The target was a type IV Mrr restriction endonuclease domain-containing protein from Thermoprotei, or possibly one domain of it: MTLARVRYLQKQLIKRYGIIGKVASRYLEAGLSVRIRHPTRLGDAHIIVQGNGNRLVVEVYTSPKPLHPRDVQAVAEKAKLLNSKPVIVIYSGGRLKSRVTKEALEEATRLQVKIKRV

The starting binder was a 123-residue nanobody: DVQLVESGGGLVQAGGSLRLSCAASGFTFSSRDMYWGRQAPGKGREWVSGIDSEDGDTYYASSVKGRFTISRDNAKNTLYLQMNNLKPEDTALYYCATDKDTGIISVNGKDYWGQGTQVTVSS

This is the structural model for those sequences.
Amino acid sequence: MTLARVRYLQKQLIKRYGIIGKVASRYLEAGLSVRIRHPTRLGDAHIIVQGNGNRLVVEVYTSPKPLHPRDVQAVAEKAKLLNSKPVIVIYSGGRLKSRVTKEALEEATRLQVKIKRV
Amino acid sequence: DVQLVESGGGLVQAGGSLRLSCAASGFTFSSRDMYWGRQAPGKGREWVSGIDSEDGDTYYASSVKGRFTISRDNAKNTLYLQMNNLKPEDTALYYCATDKDTGIISVNGKDYWGQGTQVTVSS
């Protein structure tokens, strides 16, 4: 139950969740499981990824404003609540190269938050 | 308590048609995405078709697109698969399914499924 199911799930996720669904579908392609918009007392976790002995909290950042240290801290706290590794995915459409301040990068290193650009 | 009972299989000549039914119970049928899978002898399970519970959109594997039609009747808690222009390669055990955990999305996730209904297409 392979390629056809992957394509079905990708289309369904994008339709239901937009950009968050598009990001989640990449984890599905890698054979991982996802939960979308999982509620917590700190707000919804955009994507919880499980598999390969790991659990990730993935937050999709689509704002044109720079990613600041407070944004990094918020994701780290949510991931701690969920006993998960924090990941921020910046979805820019290719042009917003300055979305992460130097201070946010330093905070991500300190809190072991992985930052990915898509 | 989840039960899925398939029916409508049988022996049919190539080019023929069959309509499969799946009676569902033990869950809120109208709120669940449903799909059909099949398993030919000596092969792994193949995802065939799915139907979205929210908007009713339908999805098909390329091997059956244009020939098979999935539908549901929420009032009867029944899922259907209309199979037209059947080919010998469609011979398989057909089963309906839904995800065990509706909060987790996975290609290889656990499903509830029935015991299936046999479809045999002769040349």

The site had a basic helical surface, carrying target Arg5, Tyr8, Gln12, Lys15 and Arg16, and a strand running from Ser33 to Ile36. The nanobody set CDR1, CDR2 and framework Trp47 against the helical part, while CDR3 also reached the strand. Numbering is sequential along each chain and follows no antibody scheme. Nothing here was measured; structures and outcomes alike were computed.

## Round 1: position 107

The first swap, p.Val107Thr, changed a CDR3 valine resting on target Val6. The variant was predicted to perform on par with the starting design, which remained the current lead. Threonine touched target Met1, Val6 and Leu28, and was probably close enough in shape to stand in for valine.

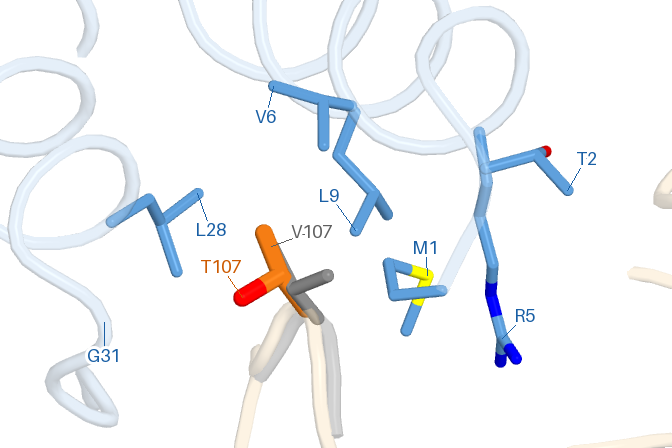
The p.Val107Thr swap near target Met1, Val6 and Leu28, with the old side chain gray, the new one orange and target residues blue. These views use one predicted model apiece and draw its polar contacts as dashes; a bond that most other predictions lack is treated as absent in the text.

## Round 2: position 57

In CDR2, p.Asp57Tyr replaced an aspartate salt-bridged to target Lys15. Modelling flagged it as probably much looser than the current lead. The variant could not be placed reliably, but a neutral ring was presumably a poor substitute for the charge pair.

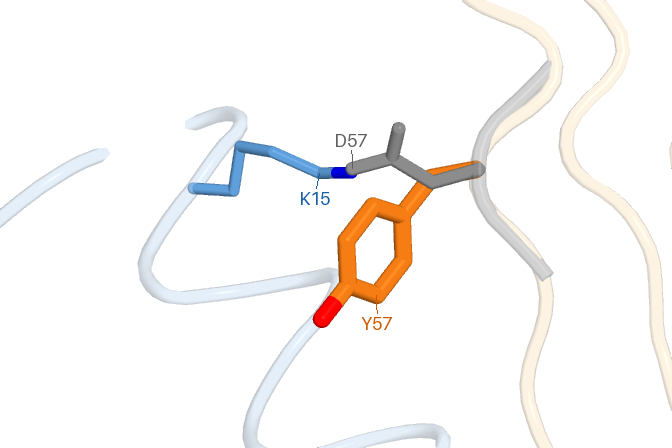
The p.Asp57Tyr variant laid onto the earlier design's pose, beside target Lys15.

## Round 3: position 103

The p.Gly103Ala swap added a methyl group where CDR3 grazed target Val34 and Arg35. This variant was predicted to bind better and became the current lead. Its contacts stayed marginal and did not explain the gain; replacing glycine may have steadied the loop.

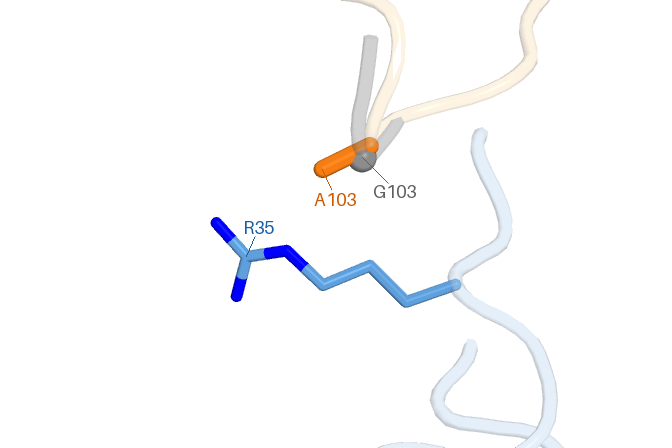
The p.Gly103Ala swap beside target Arg35.

## Round 4: position 35

In CDR1, p.Tyr35Lys replaced a tyrosine that lay against target Arg5 and hydrogen-bonded to it. Carrying the lysine, the binder was severely impaired in predicted binding relative to the current lead. No dependable pose emerged. Losing the ring and putting a positive charge near an arginine could both have hurt.

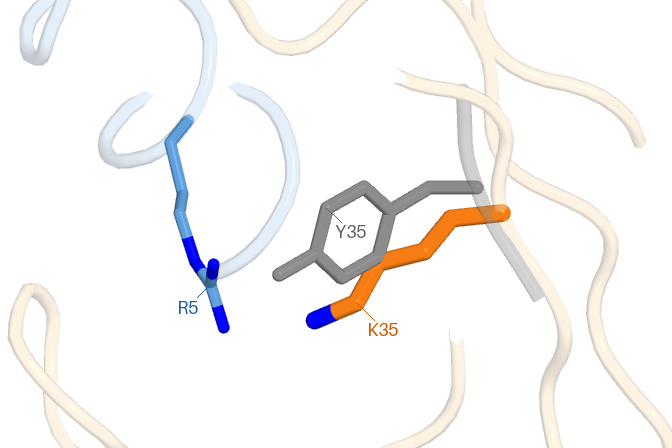
The p.Tyr35Lys swap beside target Arg5.

## Round 5: position 106

Next, p.Ser106Arg enlarged a CDR3 serine sitting against target Ser33. With arginine in place, the modelled binder underperformed the current lead. It still touched that serine but found no new partner, so a long cation probably had little to offer this basic surface.

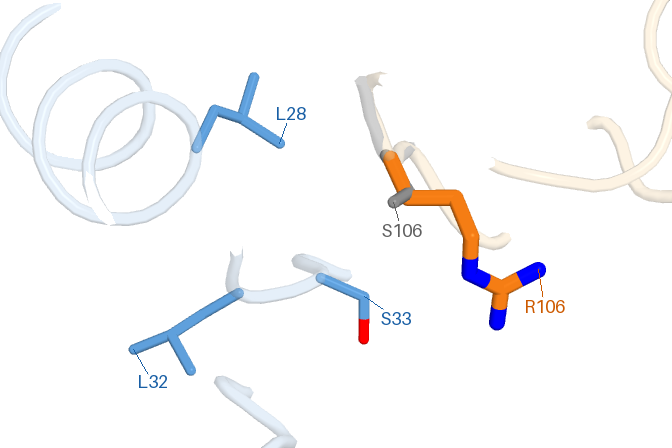
The p.Ser106Arg swap with target Leu28, Leu32 and Ser33.

## Round 6: position 103

The p.Ala103Glu swap put an acid where alanine skimmed target Val34 and Arg35. Its predicted effect on binding was neutral, and alanine stayed. Glutamate leaned on target Arg35 without forming a salt bridge, consistent with backbone restraint mattering more here than side-chain identity.

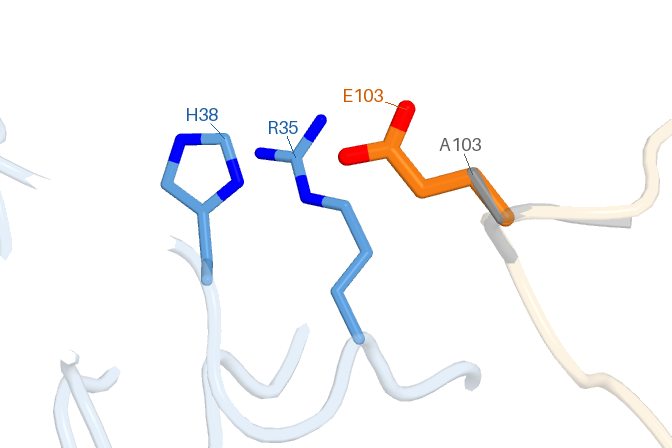
The p.Ala103Glu swap with target Arg35 and His38.

## Round 7: position 54

In CDR2, p.Glu54Phe replaced a glutamate salt-bridged to target Arg16. The variant was computed to perform worse than the current lead. Phenylalanine only brushed the arginine, suggesting that a flexible, polar side chain lay alongside it more easily than a rigid ring.

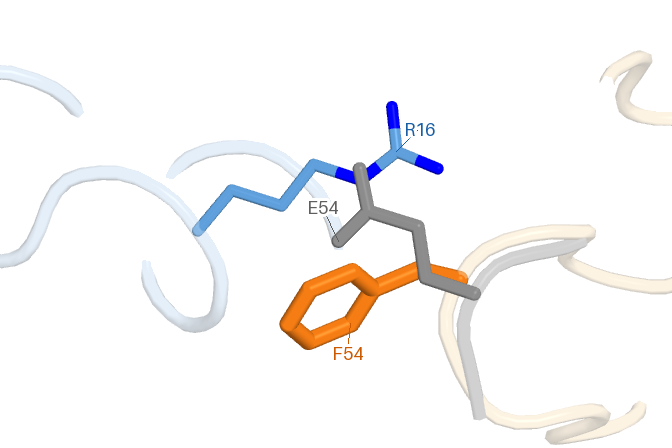
The p.Glu54Phe swap beside target Arg16.

## Round 8: position 59

The p.Tyr59Ile swap changed a CDR2 tyrosine that rested on target Tyr8 and Lys11 and hydrogen-bonded to Lys15. The prediction marked it as probably looser than the current lead. Isoleucine kept both packing partners but lost the hydrogen bond. Binder Asp33 and the Ile51 backbone gained hydrogen bonds to target Tyr8, and binder Asp52 settled against target Gln12, apparently without making up for the tyrosine.

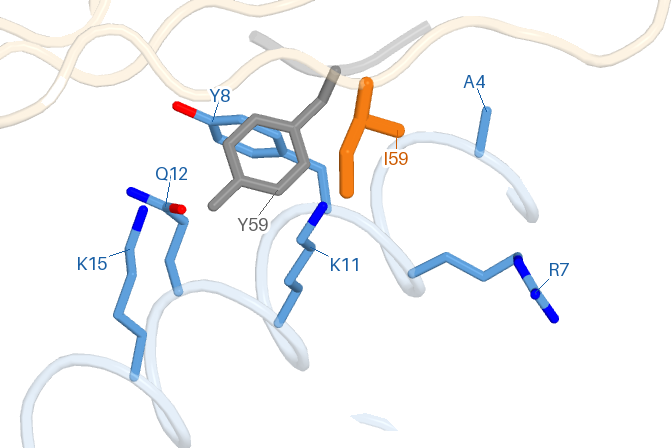
The p.Tyr59Ile swap among target Tyr8, Lys11, Gln12 and Lys15.

## Round 9: position 55

Also in CDR2, p.Asp55Phe replaced another salt-bridge partner of target Lys15. The variant was predicted to bind far worse than the current lead. Its placement was uncertain, but as at binder position 57, trading an acid for a ring near that lysine was the likely cost.

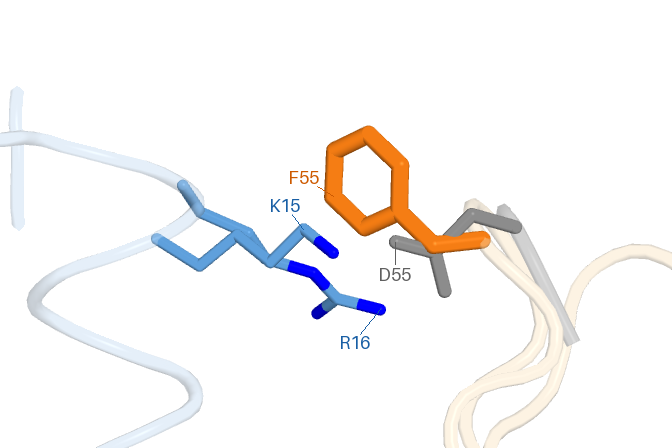
The p.Asp55Phe swap with target Lys15 and Arg16.

## Round 10: position 105

The p.Ile105Tyr swap changed a CDR3 isoleucine nestled against target Leu9, Leu28 and Val34, its backbone hydrogen-bonded to that of Val34. Carrying tyrosine, the binder improved in predicted binding and became the current lead. The backbone bond survived, while the ring lay against target Leu13, Tyr17, Val34 and Ile36, and new hydrogen bonds reached target Arg16 and Tyr17. Tyrosine seemed to suit a hydrophobic patch with a polar rim, spanning helix and strand.

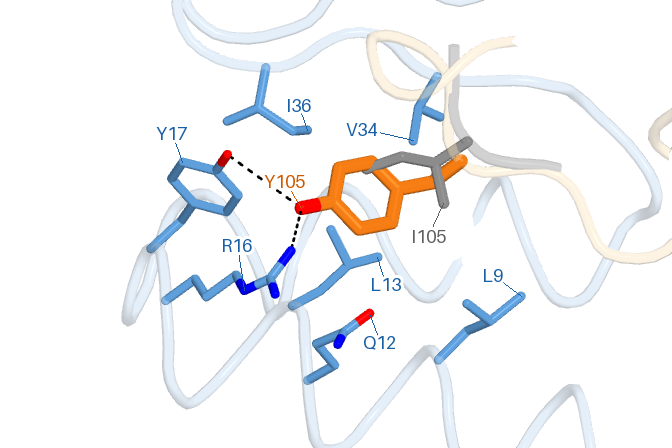
The p.Ile105Tyr swap among target Leu9, Leu13, Arg16, Tyr17, Val34 and Ile36.

## Round 11: position 104

Next door, p.Ile104Phe replaced an isoleucine lying on target Arg35. With phenylalanine in place, the binder fell short of the current lead in the prediction. The ring touched target Ser33 and Arg35, but binder Glu54 stopped packing against target Arg16. The extra bulk may have shifted how the nanobody sat.

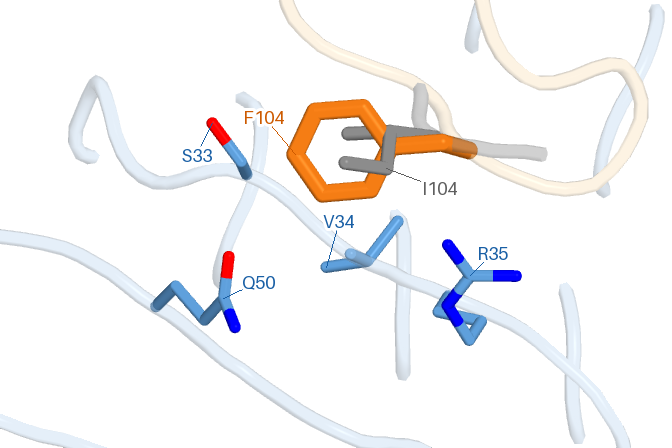
The p.Ile104Phe swap with target Ser33, Val34 and Arg35.

## Round 12: position 52

The p.Asp52Arg swap reversed the charge of a CDR2 residue that hydrogen-bonded to target Gln12 and formed salt bridges with Lys15 and Arg16. Relative to the current lead, the computed effect on binding was strongly detrimental. There was no trustworthy pose to inspect, though repulsion and crowding between two basic residues were plausible causes.

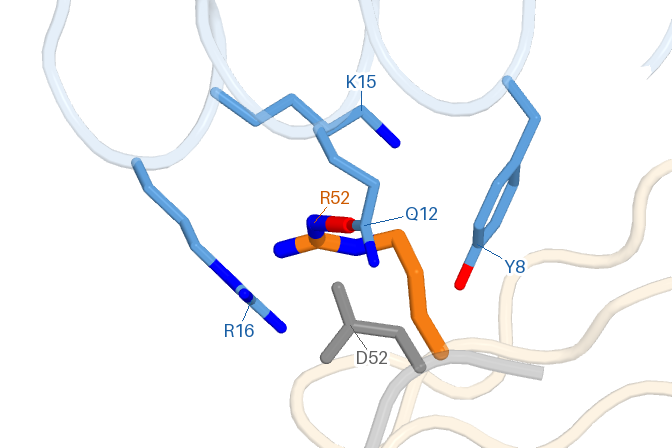
The p.Asp52Arg swap with target Gln12, Lys15 and Arg16.

## Round 13: position 33

In CDR1, p.Asp33Ser shortened an aspartate hydrogen-bonded to target Gln12 and salt-bridged to Arg16. The variant was predicted to perform far worse than the current lead and could not be positioned with confidence. Since serine added no bulk, the missing carboxylate was the simplest explanation.

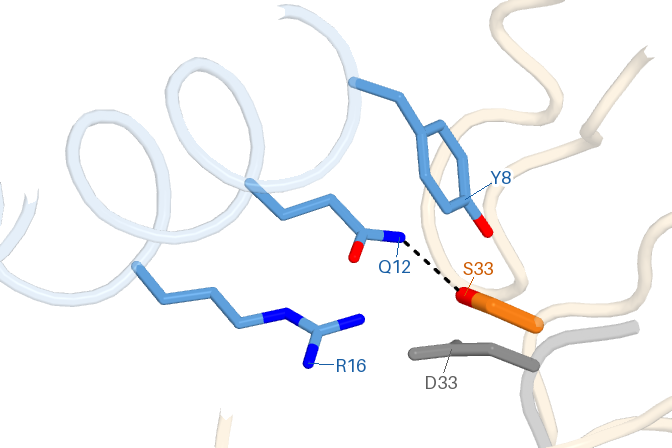
The p.Asp33Ser swap with target Tyr8, Gln12 and Arg16.

## Round 14: position 54

The p.Glu54Arg swap reversed the charge of the glutamate that lay along target Arg16 and formed a salt bridge with it. Modelling flagged the variant as probably tighter, and it became the current lead. Binder Arg54 still packed against target Arg16, now with like charges close together, so the contacts did not explain the gain. Arginines can stack, and nearby binder aspartates may have softened the repulsion.

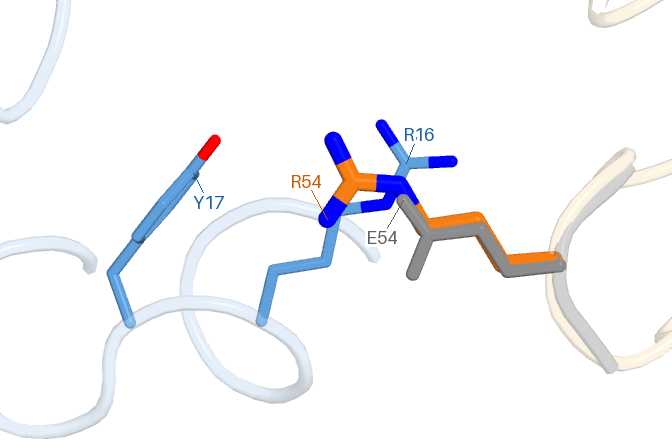
The p.Glu54Arg swap with target Arg16 and Tyr17.

## Round 15: positions 104 and 107

Two CDR3 swaps came together in p.Ile104Val + p.Val107Pro. The old isoleucine rested on target Arg35; the old valine touched target Met1 and Val6 and made a backbone hydrogen bond to Arg5. The variant was predicted to bind better and became the current lead.

Binder Val104 stayed on target Arg35, while Pro107 met target Met1, Leu28 and Gly31 and kept the backbone bond. Binder Ser106 gained its own backbone bond to target Arg5, and binder Tyr105 lost its hydrogen bond to target Tyr17. Proline may have fixed a useful loop shape, but neither swap could be credited alone.

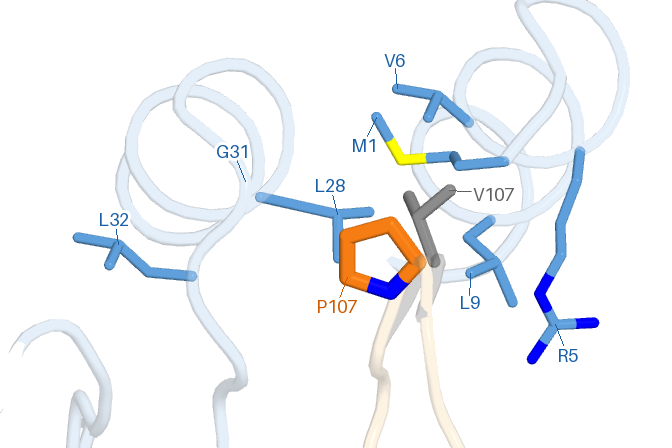
The p.Val107Pro swap among target Met1, Arg5, Val6, Leu28 and Gly31.

## Round 16: positions 54 and 104

The pair p.Arg54Glu + p.Val104Ile restored two starting residues, where arginine had lain against target Arg16 and valine against target Arg35. Carrying both, the binder was greatly impaired in predicted binding relative to the current lead. Isoleucine kept the contact with target Arg35, but glutamate scarcely reached Arg16 and did not recover its salt bridge. Round 14 suggested that position 54 contributed, though isoleucine might also have fitted the proline-containing loop less well.

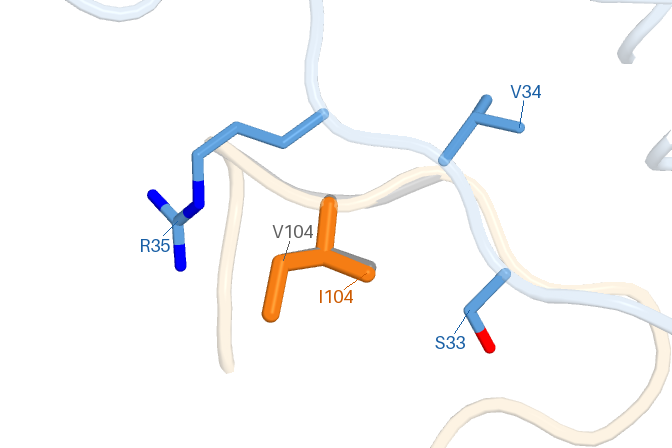
The p.Val104Ile swap with target Ser33, Val34 and Arg35.

## Round 17: position 105

The p.Tyr105Gly swap replaced the tyrosine that contacted target Leu13, Tyr17, Val34 and Ile36 and hydrogen-bonded to Arg16 and the Val34 backbone. With glycine in place, the binder was predicted to underperform the current lead by a wide margin. No reliable pose was found; the swap probably left the hydrophobic patch uncovered and loosened CDR3.

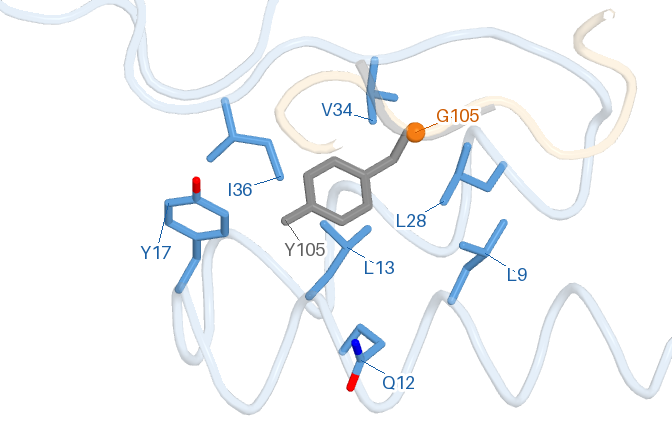
The p.Tyr105Gly swap among target Leu13, Tyr17, Val34 and Ile36.

## The resulting design

The best design was the one from round 15, which carried p.Glu54Arg + p.Gly103Ala + p.Ile104Val + p.Ile105Tyr + p.Val107Pro and was predicted to bind far better than the start: DVQLVESGGGLVQAGGSLRLSCAASGFTFSSRDMYWGRQAPGKGREWVSGIDSRDGDTYYASSVKGRFTISRDNAKNTLYLQMNNLKPEDTALYYCATDKDTAVYSPNGKDYWGQGTQVTVSS

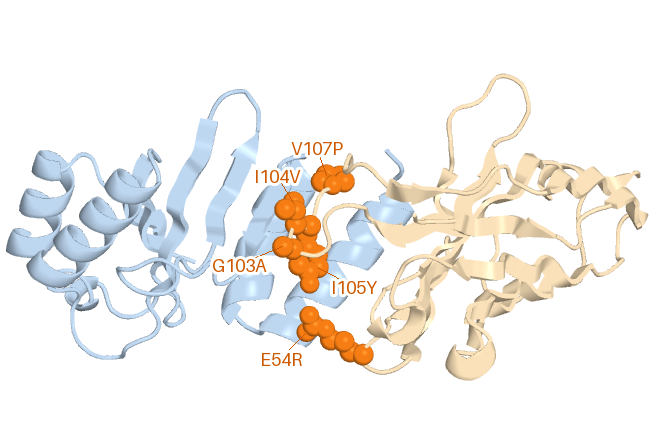
The final complex, with the target pale blue, the binder pale orange and side chains that differ from the start as orange spheres.

The predictions favored aspartates at binder positions 33, 52, 55 and 57, facing target Gln12, Lys15 and Arg16, and tyrosines at 35 and 59, which could both pack and hydrogen-bond. Binder position 54 was the exception to charge matching, with arginine preferred to glutamate and phenylalanine disfavored. Framework Glu46 and Trp47 also made contact in the final model, and binder Asp99 and Asp101 paired with target Arg5 and Arg35 respectively, but none of these was varied.

In CDR3, the predictions favored tyrosine at 105 between the target's helix and strand, alanine or glutamate over glycine at 103, serine at 106, and Val104 together with Pro107. They argued against giving up any of the four tested aspartates, placing a positive charge at binder positions 35, 52 or 106, enlarging 104 to phenylalanine, or stripping the side chain from 105.